Scientist: This site on the acyl carrier protein of Flavilitoribacter nigricans mixes greasy and charged side chains, mostly on helices. How can a nanobody cover the hydrophobic surface while satisfying the charges beside it?

The target is MPLGDRYFNHSTMNRPEIAAAVQQIIMDHFKVSSKKFSWNDPLEMLNSDFRILGHLVYLEKLLAQHFGKPIHLIENIGAAHCTASDIVDIIVD

The starting nanobody is QVQLQESGGGLVQAGGSLRLSCAASGTINDDFIVGWYRQAPGKEREFVAAILSRGTRIYADSVKGRFTISRDNAKNTVYLQMNSLKPEDTAVYYCAVFDRSFDSPDEGNYWGQGTQVTVSS

Modelled complex:
């Protein structure tokens, strides 16, 4: 039951699964290598494009598509100092 | 396609005020994020203010309480009211519009040509 499983998986993902998805989305869509990736650096240190709200908004869109719910990074964290760890915290809550 | 044209920049004494305007050639609807950035010589372009697609207004800490972003949908125009200006506000100010309908980070990002704001002591 592909649709049912996909929906159920969105509802029951644990923190390690959420973190892995966040990392993979950032690495794949923003060209961040595994060597450069960091949970605690501001996203702009991983890729300077994150200084531009359009790129953060695109990340919000990707996260919302993956997790099946709205993700509001900019409103909760602000533009300048968001980290990958902050994103996981928002999604878990 | 959205084309943006800023106006209202100029020379002003510290403590003064300016209002920047950004006229858009295409329709700016509620799904677009609109904002202002600035760039001083030798520095990276930095965020100033934005109106998010949900209507929330956000500001950089350095301008909060002094600058106000607004939009007039009937005039297809975005404004930045800048009060209590300081010499460190001196920069080229850019209007930006971000169209969320694109599936690429490189598409749907529209920028104006910039307007110079110079704040003298």
């Amino acid at each position: 039951m592909p649709l049912g499983d996909r929906y159920f998986n969105h509802s029951t993902m644990n923190r390690p699964e959420i973190a892995a998805a966040v990392q993979q989305i950032i690495m794949d869509h923003f060209k961040v290598s595994s060597k450069k990736f960091s949970w605690n650096d501001p996203l702009e240190m991983l890729n300077s494009d994150f200084r531009i709200l359009g790129h953060l908004v695109y990340l919000e869109k990707l996260l919302a598509q993956h997790f099946g719910k709205p993700i509001h990074l900019i409103e909760n964290i602000g533009a300048a100092h968001c980290t990958a760890s902050d994103i996981v915290d928002i999604i878990v809550d | 396609q959205v084309q943006l044209q800023e106006s209202g920049g100029g020379l002003v004494q510290a403590g003064g005020s300016l209002r920047l305007s950004c006229a858009a050639s295409g329709t700016i609807n509620d799904d677009f994020i609109v904002g202002w950035y600035r760039q001083a010589p030798g520095k990276e372009r930095e965020f100033v203010a934005a109106i998010l697609s949900r209507g929330t207004r956000i500001y950089a800490d350095s301008v909060k309480g002094r600058f106000t972003i607004s939009r007039d949908n009937a005039k297809n125009t975005v404004y930045l009211q800048m009060n209590s200006l300081k010499p460190e506000d001196t920069a080229v100010y850019y209007c930006a519009v971000f169209d969320r309908s694109f599936d690429s980070p490189d598409e749907g990002n529209y920028w104006g040509q910039g307007t110079q704001v110079t704040v003298s002591s």

Colleague: These binders have never been made or assayed, so every structure and outcome is a prediction. Numbering is sequential along each chain, not an antibody scheme. Initially, the binder's framework and CDR3 cover target Ile52 and Leu53, CDR3 continues along the helix to target Lys61, and CDR2 meets target Glu75.

Scientist: What does S104N+D106S do in CDR3?

Colleague: Predicted affinity is about the same. Binder residue 104 only grazes target Tyr58 as either Ser or Asn, and Ser106 gives up Asp106's faint touch on target His55. Little contact is at stake, and the start remains the running best.

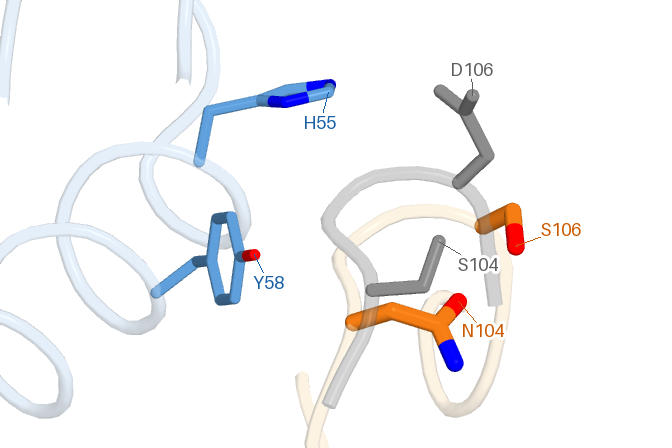
S104N+D106S beside target His55 and Tyr58, with old side chains gray, new ones orange and target residues blue. The close-ups each come from a single predicted structure, whose polar contacts are dashed; the text counts only contacts that most of the models share.

Scientist: And A50L+R100V?

Colleague: The mutant comes out far behind in the prediction. Binder Ala50, in CDR2, lay just against target Leu53, and CDR3's Arg100 rested on target Val57. No reliable pose emerges afterwards. Leucine may crowd a tight spot, but the edits can't be separated.

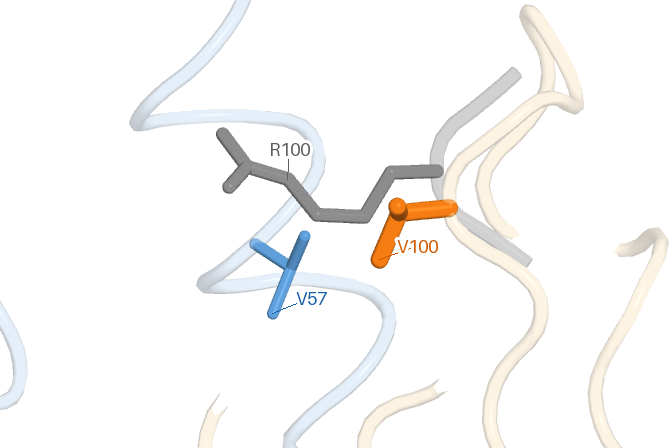
R100V near target Val57.

Scientist: How does F102V+D103E fare in CDR3?

Colleague: The modelled interaction is essentially unchanged. Binder residue 102 hydrogen-bonds to target Lys61 through its backbone, which valine can do too. Glu103 preserves the salt bridge to that lysine, though Asp103's backbone bond to target Tyr58 goes.

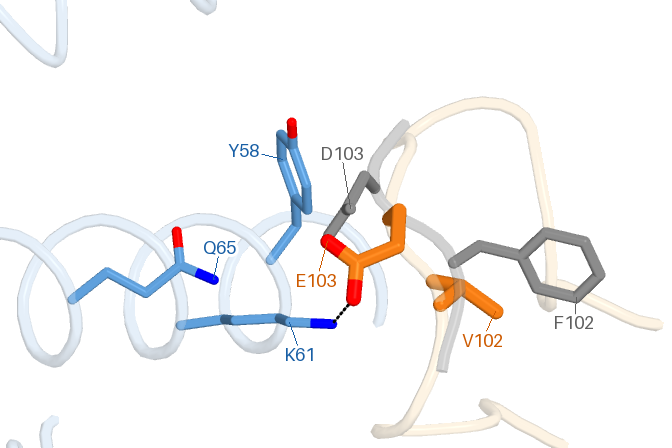
F102V+D103E with target Tyr58, Lys61 and Gln65.

Scientist: What about F102Y+P105G in the same loop?

Colleague: It comes out level in the prediction. Binder Tyr102 only brushes target Lys61, without the backbone bond. Gly105 keeps proline's backbone bond to target His55 but loses the ring's packing on His55 and Tyr58. The contacts don't explain why these losses cost so little.

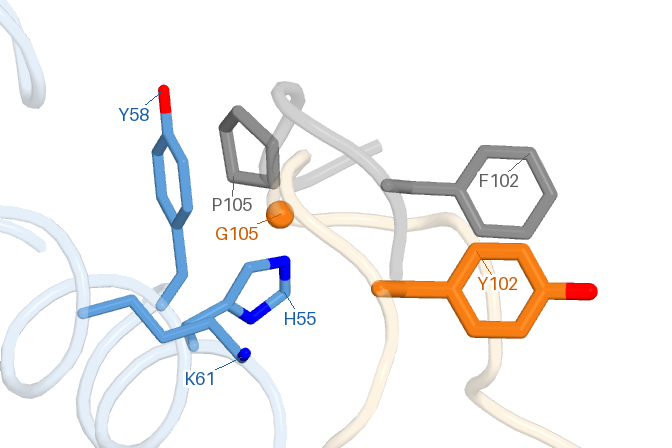
F102Y+P105G with target His55, Tyr58 and Lys61.

Scientist: What happens with A50P+D103G?

Colleague: It is predicted to impair binding severely, and the pose becomes uncertain. Proline might distort the binder's strand near target Leu53, while glycine removes the carboxylate that paired with target Lys61. Both mutants replacing Ala50 fare badly, although each carries another edit.

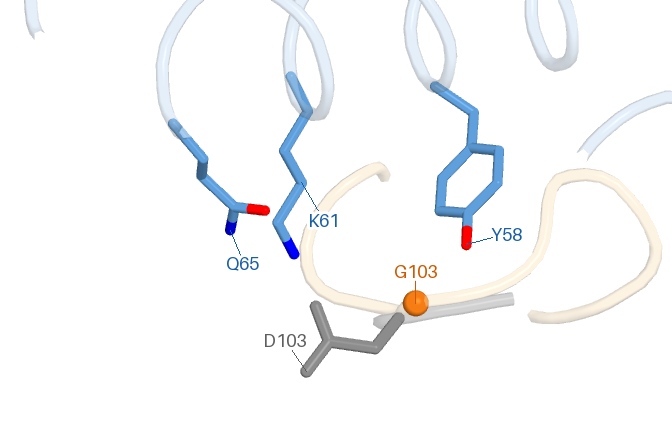
D103G laid onto the earlier design's pose, with target Tyr58, Lys61 and Gln65.

Scientist: And R100N+S104H, both in CDR3?

Colleague: Predicted affinity hardly moves. Binder Asn100 sits against target Val57 as arginine did, suggesting that contact needs no positive charge, and adds a backbone bond to target Lys61. His104 still skims target Tyr58, and binder Asp106 gains a hydrogen bond to target His55. The start is still the running best.

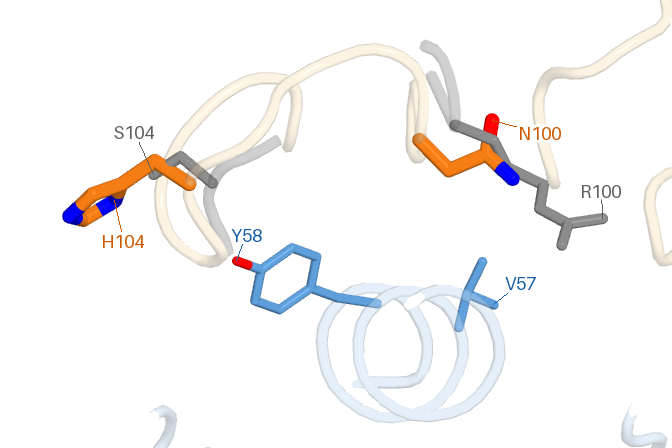
R100N+S104H with target Val57 and Tyr58.

Scientist: What does T56K+D106T do?

Colleague: It comes out ahead in the prediction and becomes the running best. In CDR2, Lys56 still leans on target Glu75, but its hydrogen bond now goes to that residue's backbone. Thr106, like Asp106, scarcely reaches target His55. Binder Ile33 loses its packing on target Val57, and residues 103 and 105 lose backbone bonds, so the contacts don't explain the gain. A more positive binder might suit the nearby glutamate.

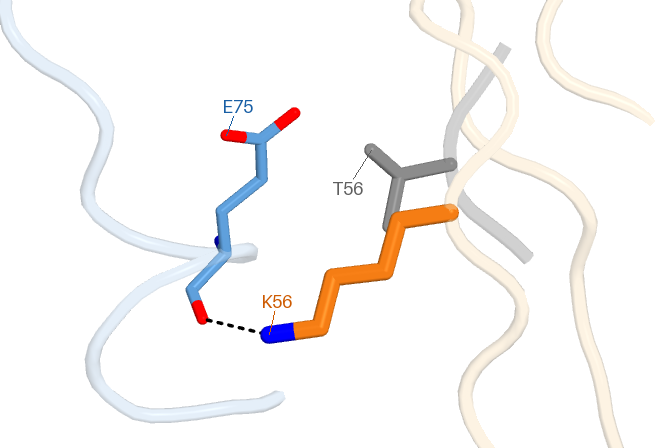
T56K beside target Glu75.

Scientist: Building on that, what of I33V+F102Y?

Colleague: It is expected neither to help nor to hurt. In CDR1, Val33 settles against target Val57, which Ile33 was only grazing along with Leu53. Binder Tyr102 retains the backbone bond to target Lys61 this time. Both edits preserve the general character of the side chain.

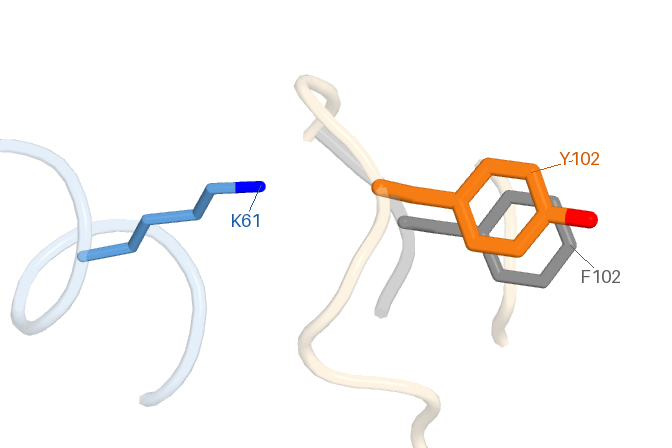
F102Y near target Lys61.

Scientist: How about R100N+N109H in CDR3?

Colleague: The modelled interaction stays about as strong. Binder Asn100 again covers target Val57, and His109 lies against target Gly54 and His55, where Asn109 just touched Gly54. Binder Ile33 regains Val57, and Pro105 trades packing on His55 for a backbone bond. The running best stands.

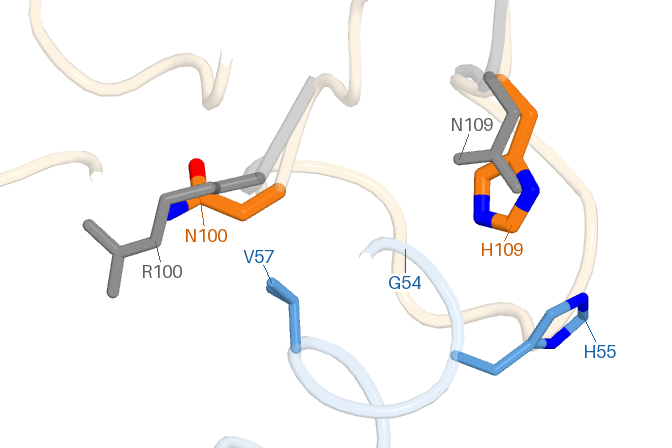
R100N+N109H with target Gly54, His55 and Val57.

Scientist: And F98Y+N109D?

Colleague: Predicted affinity is far lower, with no dependable pose. Binder Phe98, at the base of CDR3, covered target Ile52, Leu53 and Gly54, and Asn109 also bordered Gly54. A hydroxyl or a carboxylate could be costly to bury on that nonpolar patch, so either edit may be responsible.

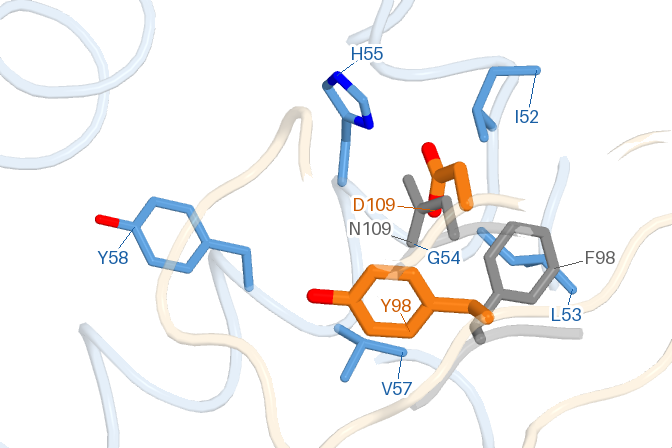
F98Y+N109D with target Ile52, Leu53, Gly54 and their neighbors.

Scientist: What comes of I33N+F102W?

Colleague: It is expected to hurt badly, and no convincing complex forms in the prediction. Asn33 puts a polar amide where the binder's isoleucine bordered target Leu53 and Val57. Trp102 adds bulk where the loop's backbone bonded to target Lys61. Valine and tyrosine were tolerated at 102, which makes Asn33 a suspect, but tryptophan is larger than both.

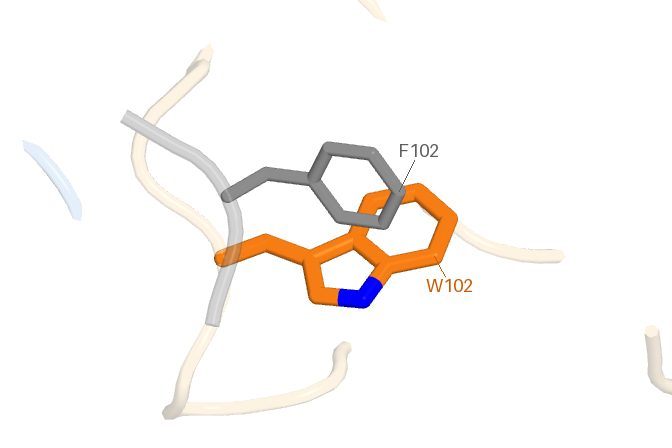
F102W, with no target residue close enough to be drawn.

Scientist: What about D103L+P105Q in CDR3?

Colleague: The prediction has it even with the running best. Binder Asp103 was by now only brushing target Tyr58 and Lys61, whereas Leu103 nestles against both and Leu62. Gln105 gives up proline's packing on target His55 but keeps Tyr58, bonding to the backbone of target His29 and, through its own backbone, to His55. Binder Arg100 also pairs with target Glu60. The extra contacts bring no clear advantage.

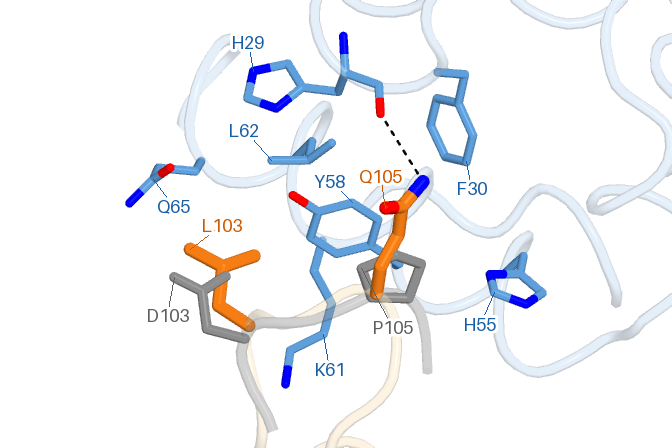
D103L+P105Q with target His29, His55, Tyr58, Lys61 and nearby residues.

Scientist: And S101D+S104G in that loop?

Colleague: The modelled interaction gets stronger, making this the running best. Binder Asp101 keeps serine's backbone bond to target Lys61, Gly104 remains marginal to target Tyr58, and Asp103 gains a hydrogen bond to that tyrosine. Added negative charge may suit the lysine, or glycine may let the loop settle better; neither edit is isolated.

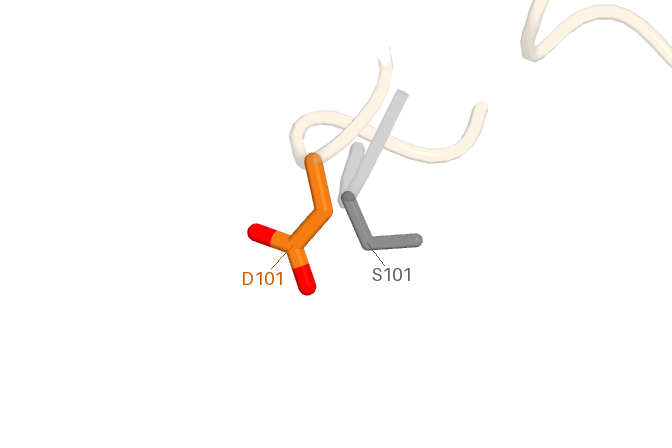
S101D, with no target residue near enough to be drawn.

Scientist: What does K56S+F102A do from there?

Colleague: It is predicted to improve binding, and both edits carry into the new running best. Binder Ser56 packs against and hydrogen-bonds to target Glu75, replacing lysine's bond to its backbone, so a positive charge seems unnecessary there. Ala102 holds the backbone bond to target Lys61 without a ring. Binder Asp103 exchanges its bond to target Tyr58 for a salt bridge with Lys61. The credit belongs to the pair.

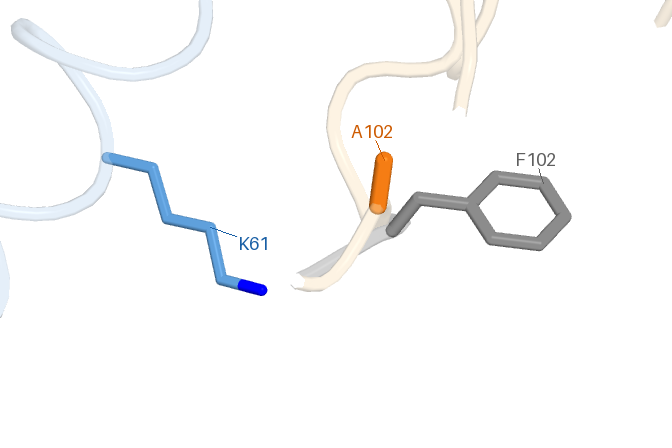
F102A near target Lys61.

Scientist: How does S56T+G104D fare?

Colleague: It falls far behind in the prediction. Binder Thr56 loses serine's hold on target Glu75, while Asp104, like glycine, just skims target Tyr58. Binder Arg54 stops packing on target His72, and Pro105 loses target Phe30 and its backbone bond to His55, though Arg100 gains a salt bridge to target Glu60. Threonine bonded to Glu75 in the starting design, so the trouble may be Asp104 shifting the loop.

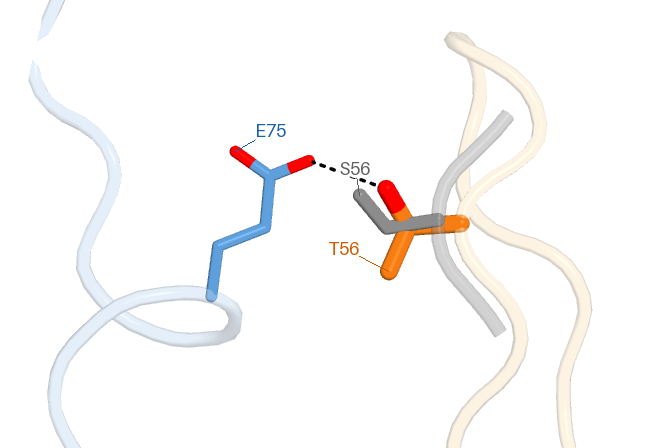
S56T beside target Glu75.

Scientist: And L52F+F98L?

Colleague: The modelled interaction gets much weaker. In CDR2, Phe52 covers target Ile74 and Glu75 as leucine did. Binder Leu98, however, reaches only target Leu53, giving up Ile52 and Gly54. Binder Ser56 loses its bond to Glu75 and Pro105 the same contacts as before, although Arg100 again finds Glu60. Leucine plausibly underfills the space at 98, but Phe52 may contribute.

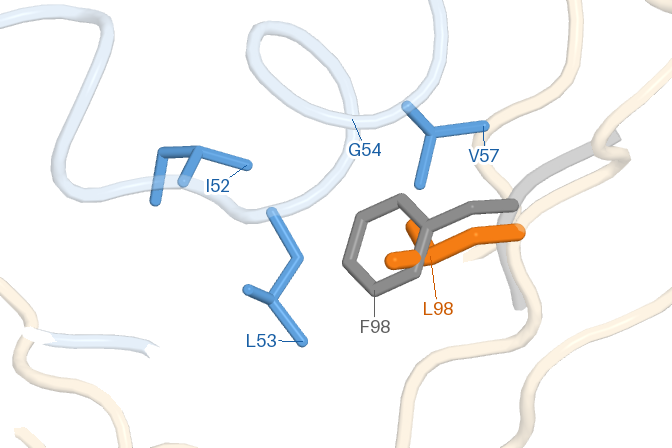
F98L with target Ile52, Leu53, Gly54 and Val57.

Scientist: What about I58L+F98W?

Colleague: Predicted affinity drops sharply. In CDR2, Leu58 rests on target Gly78 and Ala79, where isoleucine only grazed Ile74 and Ala79. Binder Trp98 keeps target Leu53 and Gly54 but loses Ile52. Binder Tyr37 gains a bond to target Arg51's backbone, while Pro105 again loses Phe30 and its His55 bond. The larger ring may fit poorly, though this edit also has a partner.

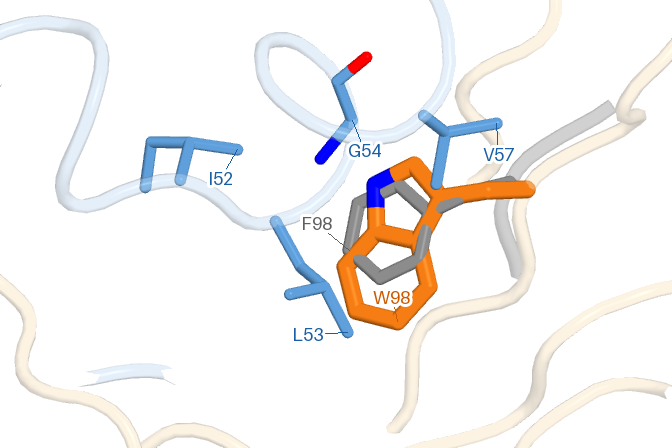
F98W with target Ile52, Leu53, Gly54 and Val57.

Scientist: Which design is best overall?

Colleague: The one carrying T56S+S101D+F102A+S104G+D106T. It comes out far ahead of the start in the prediction, with a confidently modelled interface.

Its sequence is QVQLQESGGGLVQAGGSLRLSCAASGTINDDFIVGWYRQAPGKEREFVAAILSRGSRIYADSVKGRFTISRDNAKNTVYLQMNSLKPEDTAVYYCAVFDRDADGPTEGNYWGQGTQVTVSS

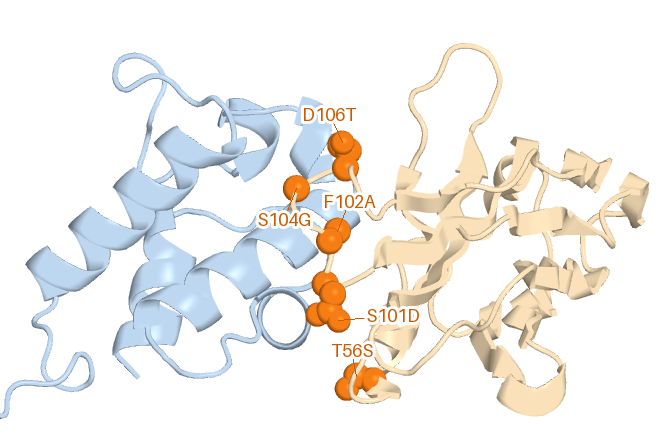
The whole final complex, target pale blue and binder pale orange, with side chains that differ from the start as orange spheres.

Scientist: So what does this target want from a binder?

Colleague: The predictions favor aromatic cover for target Ile52 and Leu53, supplied by binder Tyr37, Phe47, Phe98 and Trp111. Phenylalanine appears to fit position 98 best, since every mutant replacing it falls far behind, though always with a second edit.

Around that patch, they favor matched charges: binder Glu44 with target Arg51, and binder Arg54 with target Glu75, supported by a small hydroxyl at 56 and by Leu52 against target Ile74. CDR3 holds target Lys61 through the backbone at 101 and 102 and through Asp103's charge, while Pro105 rests on target Phe30, His55 and Tyr58. This loop accepts varied side chains, and the best design has small ones at 102 and 104.

With the caveat that the edits came in pairs, the predictions argue against replacing binder Ala50 or Phe98, a polar residue at 33, tryptophan at 102, and aspartate at 104 or 109.